Biochemist: The target is the KH type-2 domain of small ribosomal subunit protein uS3 from Agathobacter rectalis.

Target sequence: IRTFLKKKLYAAGVSKIEIERASDRVKVIIYTAKPGVVIGKGGAEIEKIKAEVQKLTDKKLVVDIKEVK

Starting minibinder: ERERERETDAMIDKAVDLFKKFADEFVKSGKISESEGDEVKEVIEEAGEEAKKSKSKDDVEDVIIDGLIIVIIVALA

Computed backbone of the complex, before any changes:
């Protein structure tokens, strides 16, 4: 299962995912070498996913994309 | 306390169902294969079952976060 996810992460150029949990928010930080691919390829779908998952939690969901240096 | 446990189970069920629907959508769109979709569903189901065993609010949040990460990874690929 994790092998499948690593393969998908590699295709998107993702090197790291950090999760910050606070009492009123959850922030998922995606580090990618290819921020343009991430934003342009999955941006609309990420927004849809975030909206649907937001219905399941009282905390504010934040997804942030950062470039790996 | 028992009311809390019932609400936790219902939220786990809702989260599992939501993420399974996303997996099905990705299979239909061709982003992932049917077998890859089945793997995602299995991971989501296992997380939900584990959370129901512990019946902790933190475990429900863990299921939501794990499912979110999985779905985002698939969407980005």
């Amino acid at each position: 299962i994790r092998t499948f996810l690593k393969k998908k992460l590699y295709a998107a150029g993702v090197s790291k995912i950090e999760i910050e949990r606070a009492s009123d928010r959850v922030k998922v930080i995606i580090y990618t070498a290819k921020p343009g691919v991430v934003i342009g390829k999955g941006g609309a779908e990420i927004e849809k996913i975030k909206a649907e998952v937001q219905k399941l939690t009282d905390k504010k969901l934040v997804v942030d994309i950062k470039e790996v240096k | 306390e028992r009311e809390r446990e019932r609400e936790t189970d219902a939220m786990i069920d809702k989260a599992v169902d939501l993420f399974k629907k996303f997996a099905d959508e990705f299979v239909k769109s061709g982003k992932i294969s049917e077998s890859e979709g089945d793997e995602v569903k299995e991971v989501i189901e296992e997380a939900g079952e584990e959370a129901k065993k512990s019946k902790s609010k933190d475990d429900v949040e863990d299921v939501i976060i794990d499912g979110l990460i999985i779905v985002i990874i698939v969407a980005l690929a």

Structural biologist: All structures and effects here are computed, not measured, and come from comparing predicted interfaces.

Biochemist: What happens when the binder takes p.Glu61Tyr, p.Ile65Ser, p.Leu68Met and p.Val71Ile?

Structural biologist: Together they are predicted to weaken binding. In the starting design, our baseline, these helix 3 positions all touch the target: Glu61 forms a salt bridge with target Lys59, and Ile65 lies against target Ile19, Arg21 and Val26. The mutant cannot be placed reliably, so lost charge pairing and hydrophobic packing are only plausible causes.

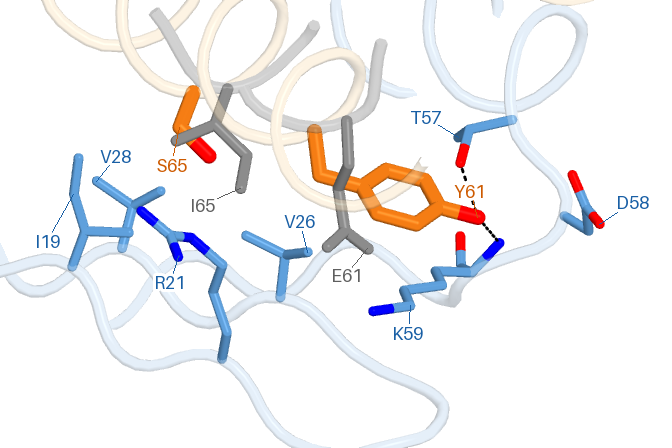
Binder p.Glu61Tyr and p.Ile65Ser, with old side chains gray and new ones orange, near target residues in blue, including Ile19, Arg21, Val26 and Lys59. Throughout, dashed lines are the polar contacts of just the one model drawn; a bond that most other predictions lack is treated as absent in the text.

Biochemist: What about p.Leu18Phe and p.Phe26Leu in helix 1?

Structural biologist: That mutant is a poorer predicted binder. Baseline Leu18 nestles against target Glu52, Val53 and Leu56, while Phe26 only grazes target Glu45 and Ile49. A ring at 18 might crowd the target helix, though the new arrangement is uncertain.

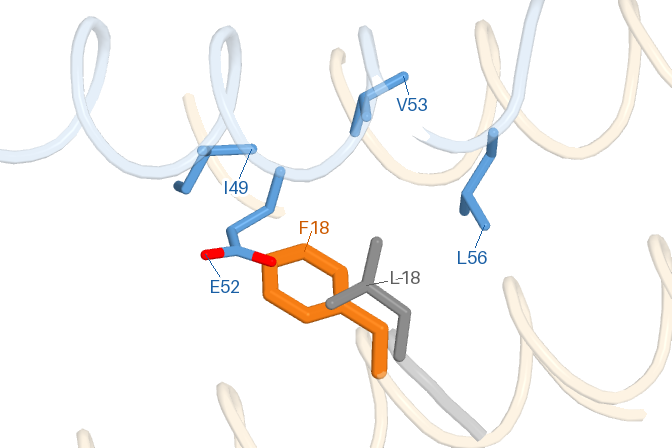
Binder p.Leu18Phe beside target Ile49, Glu52, Val53 and Leu56.

Biochemist: And p.Met11Leu, p.Ile32Phe, p.Ile70Trp and p.Ala77Ser?

Structural biologist: They are predicted to be neutral, so the baseline stays. Leu11 engages target Leu56, Phe32 engages target Phe4 and Lys8, and Trp70 keeps the contact with target Leu5. Ser77, however, gives up packing against target Lys8 and a backbone hydrogen bond to target Lys41. Gains and losses may cancel.

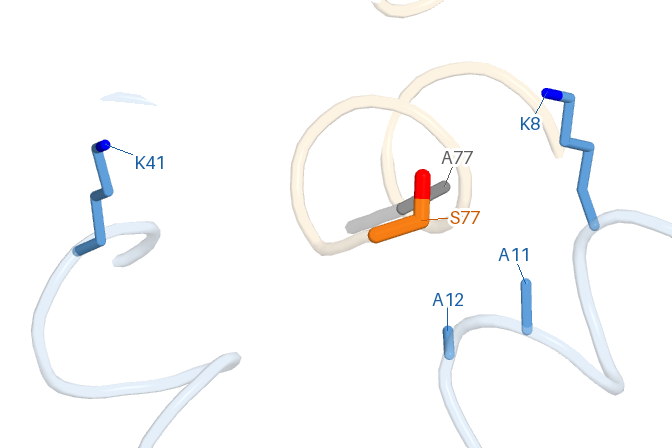
Binder p.Ala77Ser near target Lys8, Ala11, Ala12 and Lys41.

Biochemist: How do p.Phe22Lys and p.Ile65Asn fare?

Structural biologist: They are predicted to diminish binding sharply. Baseline Phe22 covers target Ile49 and Glu52, and Ile65 rests on the target's strands. No dependable complex emerges, but polar replacements would presumably suit these largely hydrophobic contacts badly.

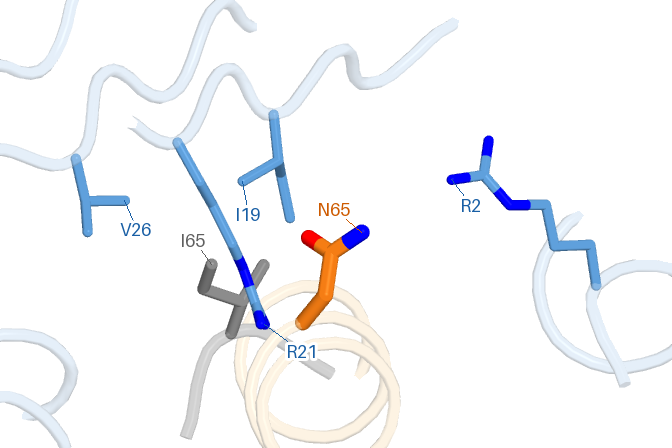
Binder p.Ile65Asn with target Arg2, Ile19, Arg21 and Val26.

Biochemist: What of p.Phe22Ala, p.Glu61Tyr, p.Ile72Leu and p.Leu76Met?

Structural biologist: The combination is predicted to be deleterious. In the baseline, Ile72 meets target Ile46 and Val63, and Leu76 meets target Ala12, Val38 and Ile46. Reshaping both while removing the ring at 22 and the charge at 61 leaves the docking unresolved, with no single mutation to blame.

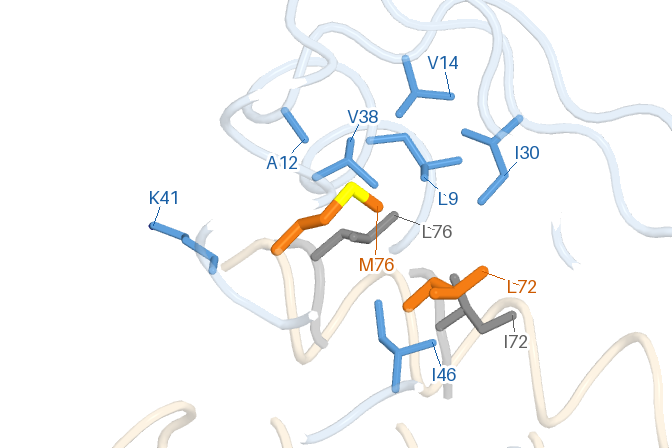
Binder p.Leu76Met and p.Ile72Leu among target Ala12, Ile30, Val38 and Ile46.

Biochemist: Suppose it carries p.Lys14His, p.Phe19Tyr, p.Glu61Asp and p.Ile72Trp?

Structural biologist: This is a poorer predicted binder. Baseline Lys14 skims target Leu56, and Phe19 contacts target Val53. Tryptophan may be too bulky for the space binder Ile72 fills, but without a trustworthy placement that remains a guess.

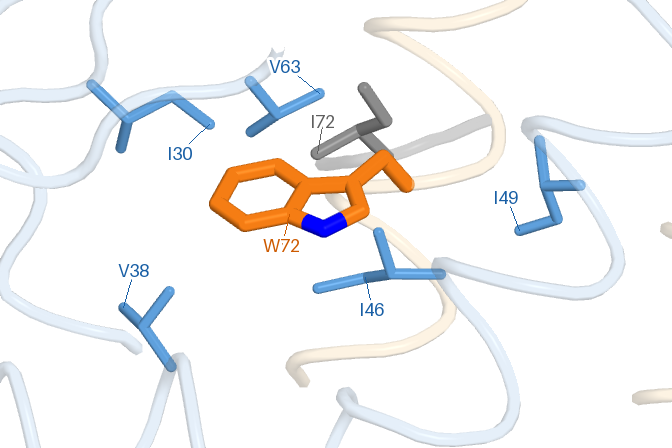
Binder p.Ile72Trp near target Ile30, Ile46, Ile49 and Val63.

Biochemist: What do p.Glu1Ser, p.Lys14Arg, p.Val40Leu and p.Leu76Met do?

Structural biologist: They are predicted to boost binding, and this mutant becomes the baseline. Met76 keeps leucine's partners and also reaches target Ile30, perhaps because it is longer and more flexible. Binder Ser1 has no steady contact, Arg14 still skims target Leu56, and Leu40 loses the packing against target Phe4. Methionine's own share isn't isolated.

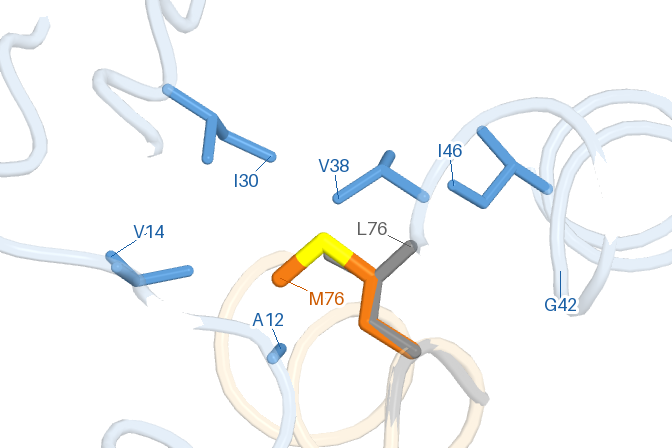
Binder p.Leu76Met with target Ala12, Ile30, Val38 and Ile46.

Biochemist: From there, p.Val43Ala, p.Glu61Trp, p.Ala75Glu and p.Ala77Leu?

Structural biologist: Binding is predicted to weaken. Trp61 and Leu77 add packing, but the salt bridge to target Lys59 disappears, and Glu75 brings a negative charge close to target Glu45. Binder Ile64 and Ile69 also let go of target Leu56 and Ile19, respectively. These costs may outweigh the added contact.

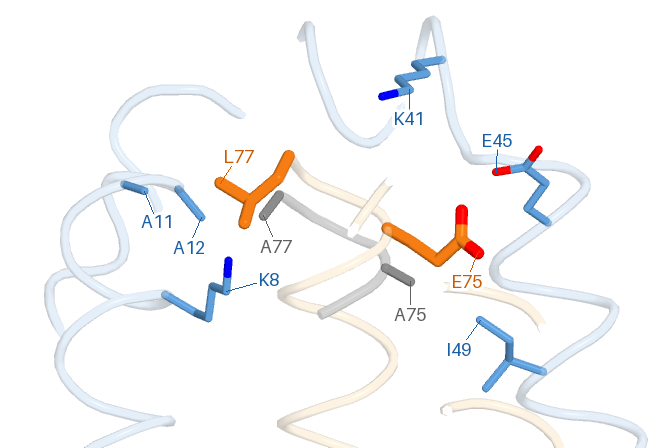
Binder p.Ala77Leu and p.Ala75Glu near target Lys8, Lys41, Glu45 and Ile49.

Biochemist: How about p.Lys21Arg, p.Glu25Asp, p.Val43Ile and p.Val71Met?

Structural biologist: This set is predicted to be beneficial and is carried forward. Position 43 in helix 2 shifts from target Ile1 to Leu5, Met71 stays against target Ile49, and Leu40 picks up target Phe4. Binder Arg21 has no stable partner. Better hydrophobic packing may compensate for the salt bridges lost between binder position 25 and target Lys48, and binder Lys31 and target Glu45.

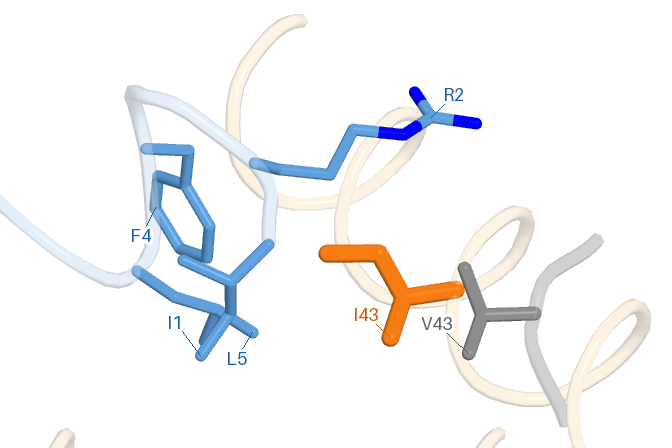
Binder p.Val43Ile beside target Ile1, Arg2, Phe4 and Leu5.

Biochemist: And p.Asp62Ala alone?

Structural biologist: It is predicted to leave binding about the same, and isn't kept. Asp62's salt bridge to target Arg21 goes, but binder Asp58 pairs with that arginine instead. A neighboring acid can apparently cover for it.

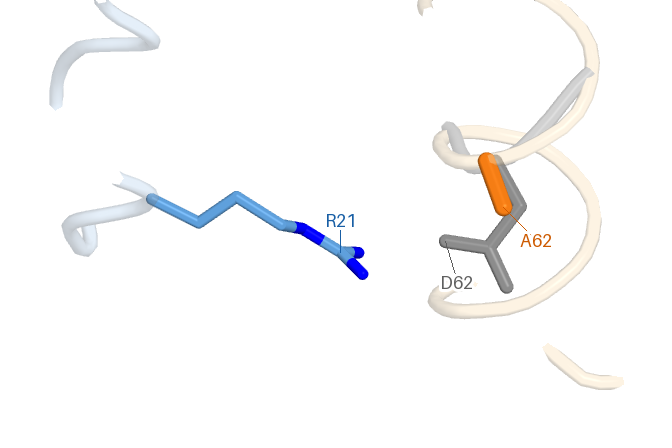
Binder p.Asp62Ala with target Arg21.

Biochemist: What comes of p.Ala47Ile with p.Met76Leu?

Structural biologist: The pair is predicted to be neutral, leaving the baseline in place. Binder position 47 makes no lasting contact either way. Leu76 retains target Ile46 and gains Val38, but loses target Ala12, Ile30 and Thr32. That cautions against crediting methionine alone for the earlier gain.

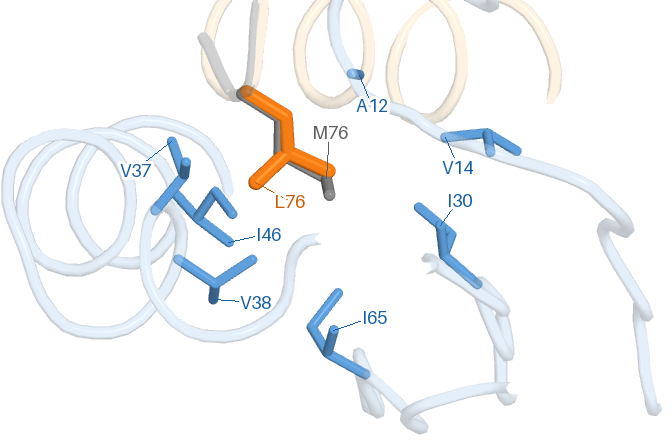
Binder p.Met76Leu among target Ala12, Ile30, Val38 and Ile46.

Biochemist: And p.Arg2Asn with p.Phe22Met?

Structural biologist: That gives a better predicted binder, and a new baseline. Met22 touches target Ile49 and Glu52 just as phenylalanine does, while binder Arg14 now settles onto target Leu56. Binder position 2 has no steady partner before or after. A flexible chain at 22 may fit the target helix better, though the two mutations aren't separated.

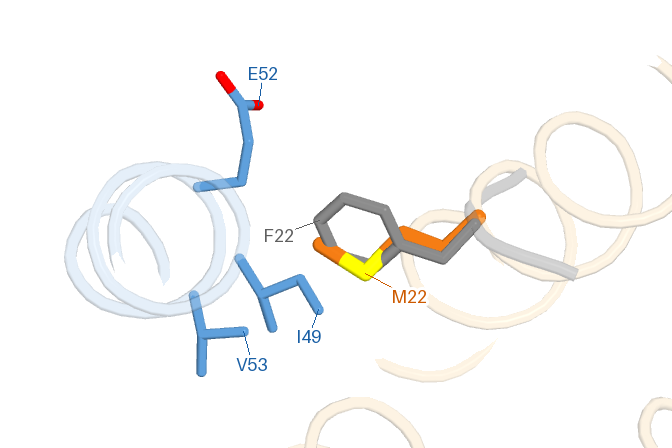
Binder p.Phe22Met beside target Ile49, Glu52 and Val53.

Biochemist: What is the effect of p.Met22Asp and p.Ile72Tyr?

Structural biologist: They are predicted to be strongly deleterious. Asp22 loses target Glu52 and puts a charge against target Ile49. Tyr72 keeps isoleucine's neighbors, target Ile30, Ile46 and Val63, but brings a large ring and a hydroxyl among them. Burying polar groups is probably costly here, and binder Leu68 also loses target Val53.

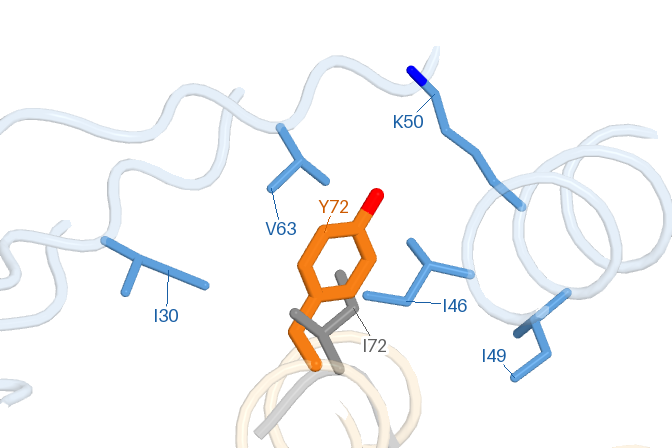
Binder p.Ile72Tyr among target Ile30, Ile46, Ile49 and Val63.

Biochemist: Then p.Met22Leu, p.Glu61Tyr, p.Asp62Trp and p.Ile64Trp?

Structural biologist: The mutant is a far poorer predicted binder. Baseline Glu61 pairs with target Arg21 and Lys59, Asp62 with target Arg21, and Ile64 leans on target Leu56. Aromatics remove both acids and add considerable bulk. Either could hurt, but the modelled complex is too uncertain to say.

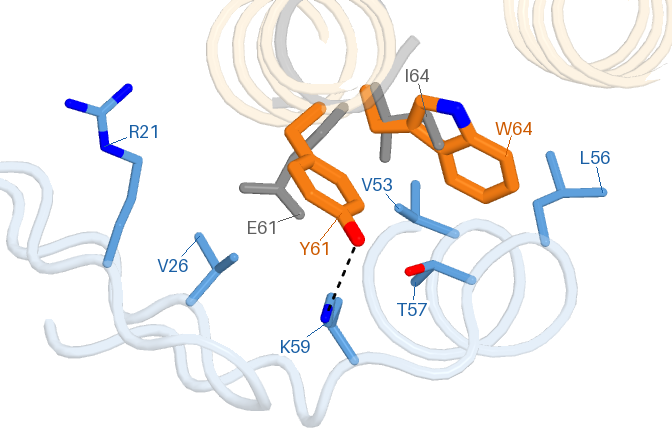
Binder p.Ile64Trp and p.Glu61Tyr near target Arg21, Leu56 and Lys59.

Biochemist: What does p.Asp59Val do by itself?

Structural biologist: It is predicted to strengthen binding, and joins the baseline. Neither side chain at this helix 3 position touches the target consistently, so the contacts don't explain the gain.

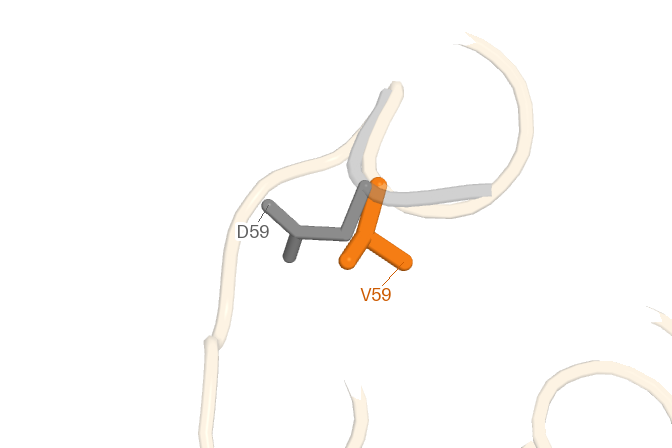
Binder p.Asp59Val, with no target residue close enough to draw.

Biochemist: How do p.Glu45Asp, p.Asp58Ser, p.Ile69Val and p.Ile73Thr compare?

Structural biologist: They are predicted to diminish binding. Ile69 spans target Ile17, Ile19 and Val28, whereas valine reaches only Ile17. Thr73 still meets target Lys8 and Leu9, with less hydrophobic surface. Ser58 gains a hydrogen bond to target Arg21, and binder Asp45 stays off the interface. Thinner packing seems a likely cost.

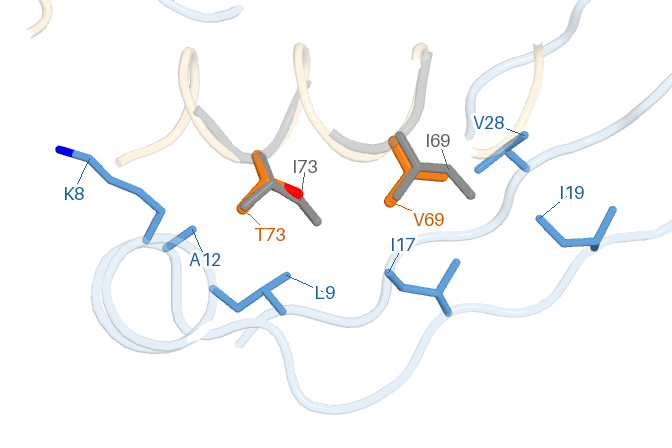
Binder p.Ile73Thr and p.Ile69Val with target Lys8, Leu9, Ile17, Ile19 and Val28.

Biochemist: What about p.Ala15Gly, p.Glu39Lys, p.Leu40Met and p.Leu68Ala?

Structural biologist: Binding is predicted to weaken greatly. Baseline Glu39 and Leu40 both press against target Phe4; Lys39 leaves it and Met40 only brushes it. Ala68 still touches target Val53 but fills less space than leucine. Glycine may also destabilize binder helix 1, so several effects could add up.

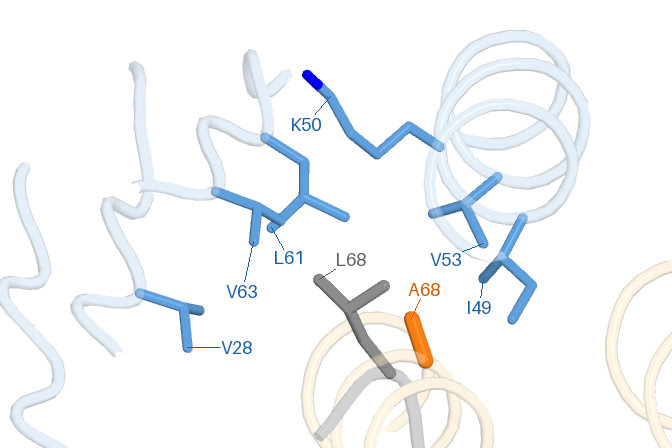
Binder p.Leu68Ala near target Val28, Ile49, Val53, Leu61 and Val63.

Biochemist: And p.Ser1Glu, p.Arg14Ala, p.Ile64Leu and p.Ile69Val?

Structural biologist: These are predicted to be highly deleterious. Ala14 scarcely reaches target Leu56, Val69 again loses target Ile19 and Val28, and binder Met76 trades target Ile46 and Ile65 for Val14 and Val38. Leu64 adds target Val53 and Thr57, apparently without compensating, and binder Glu1 has no steady contact. Both mutants with Val69 fare worse, which suggests isoleucine's extra reach matters.

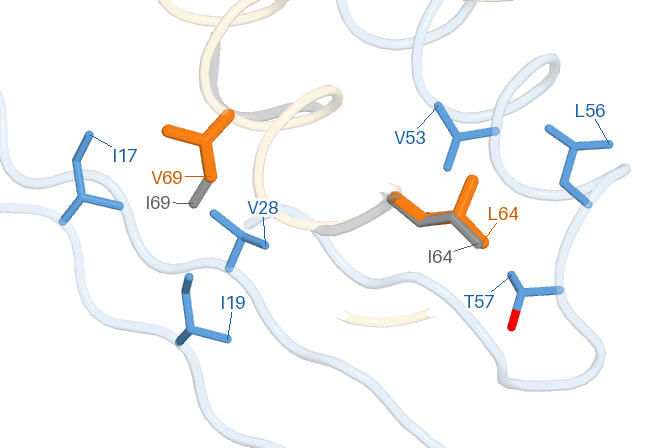
Binder p.Ile69Val and p.Ile64Leu with target Ile17, Ile19, Val28, Val53 and Leu56.

Biochemist: Which design comes out best overall?

Structural biologist: The current baseline, a far better predicted binder than the start, with a confidently modelled interface. It carries p.Glu1Ser, p.Arg2Asn, p.Lys14Arg, p.Lys21Arg, p.Phe22Met, p.Glu25Asp, p.Val40Leu, p.Val43Ile, p.Asp59Val, p.Val71Met and p.Leu76Met.

Final sequence: SNERERETDAMIDRAVDLFKRMADDFVKSGKISESEGDELKEIIEEAGEEAKKSKSKDVVEDVIIDGLIIMIIVAMA

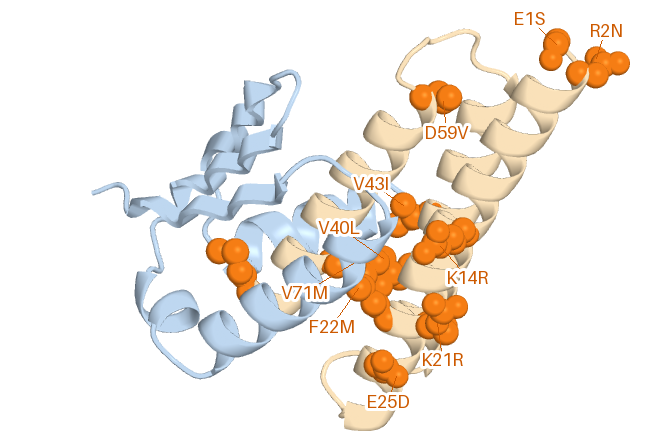
The final complex, with the target pale blue, the binder pale orange and side chains that differ from the start as orange spheres.

Biochemist: So what does this target want from a binder?

Structural biologist: The predictions favor an aliphatic face on binder helix 3: Ile65 and Ile69 against the target's strands, Ile64, Leu68 and Met71 along the target helix bearing Ile49, Val53 and Leu56, and Ile72 plus methionine or leucine at 76 around target Ile46. Binder Leu18, Phe19 and Met22 cover that same helix, while Leu40 and Ile43 shelter target Phe4. They also favor acidic side chains near target Arg21 and Lys59, with binder Glu61 retained but Asp62 replaceable, and valine at binder position 59, for unclear reasons.

They disfavor charges at binder position 22, polar residues at 65, aromatics at 61 or 72, shorter side chains at 68 or 69, and an acid facing target Glu45. Those warnings all come from combined mutations, so each is an inference.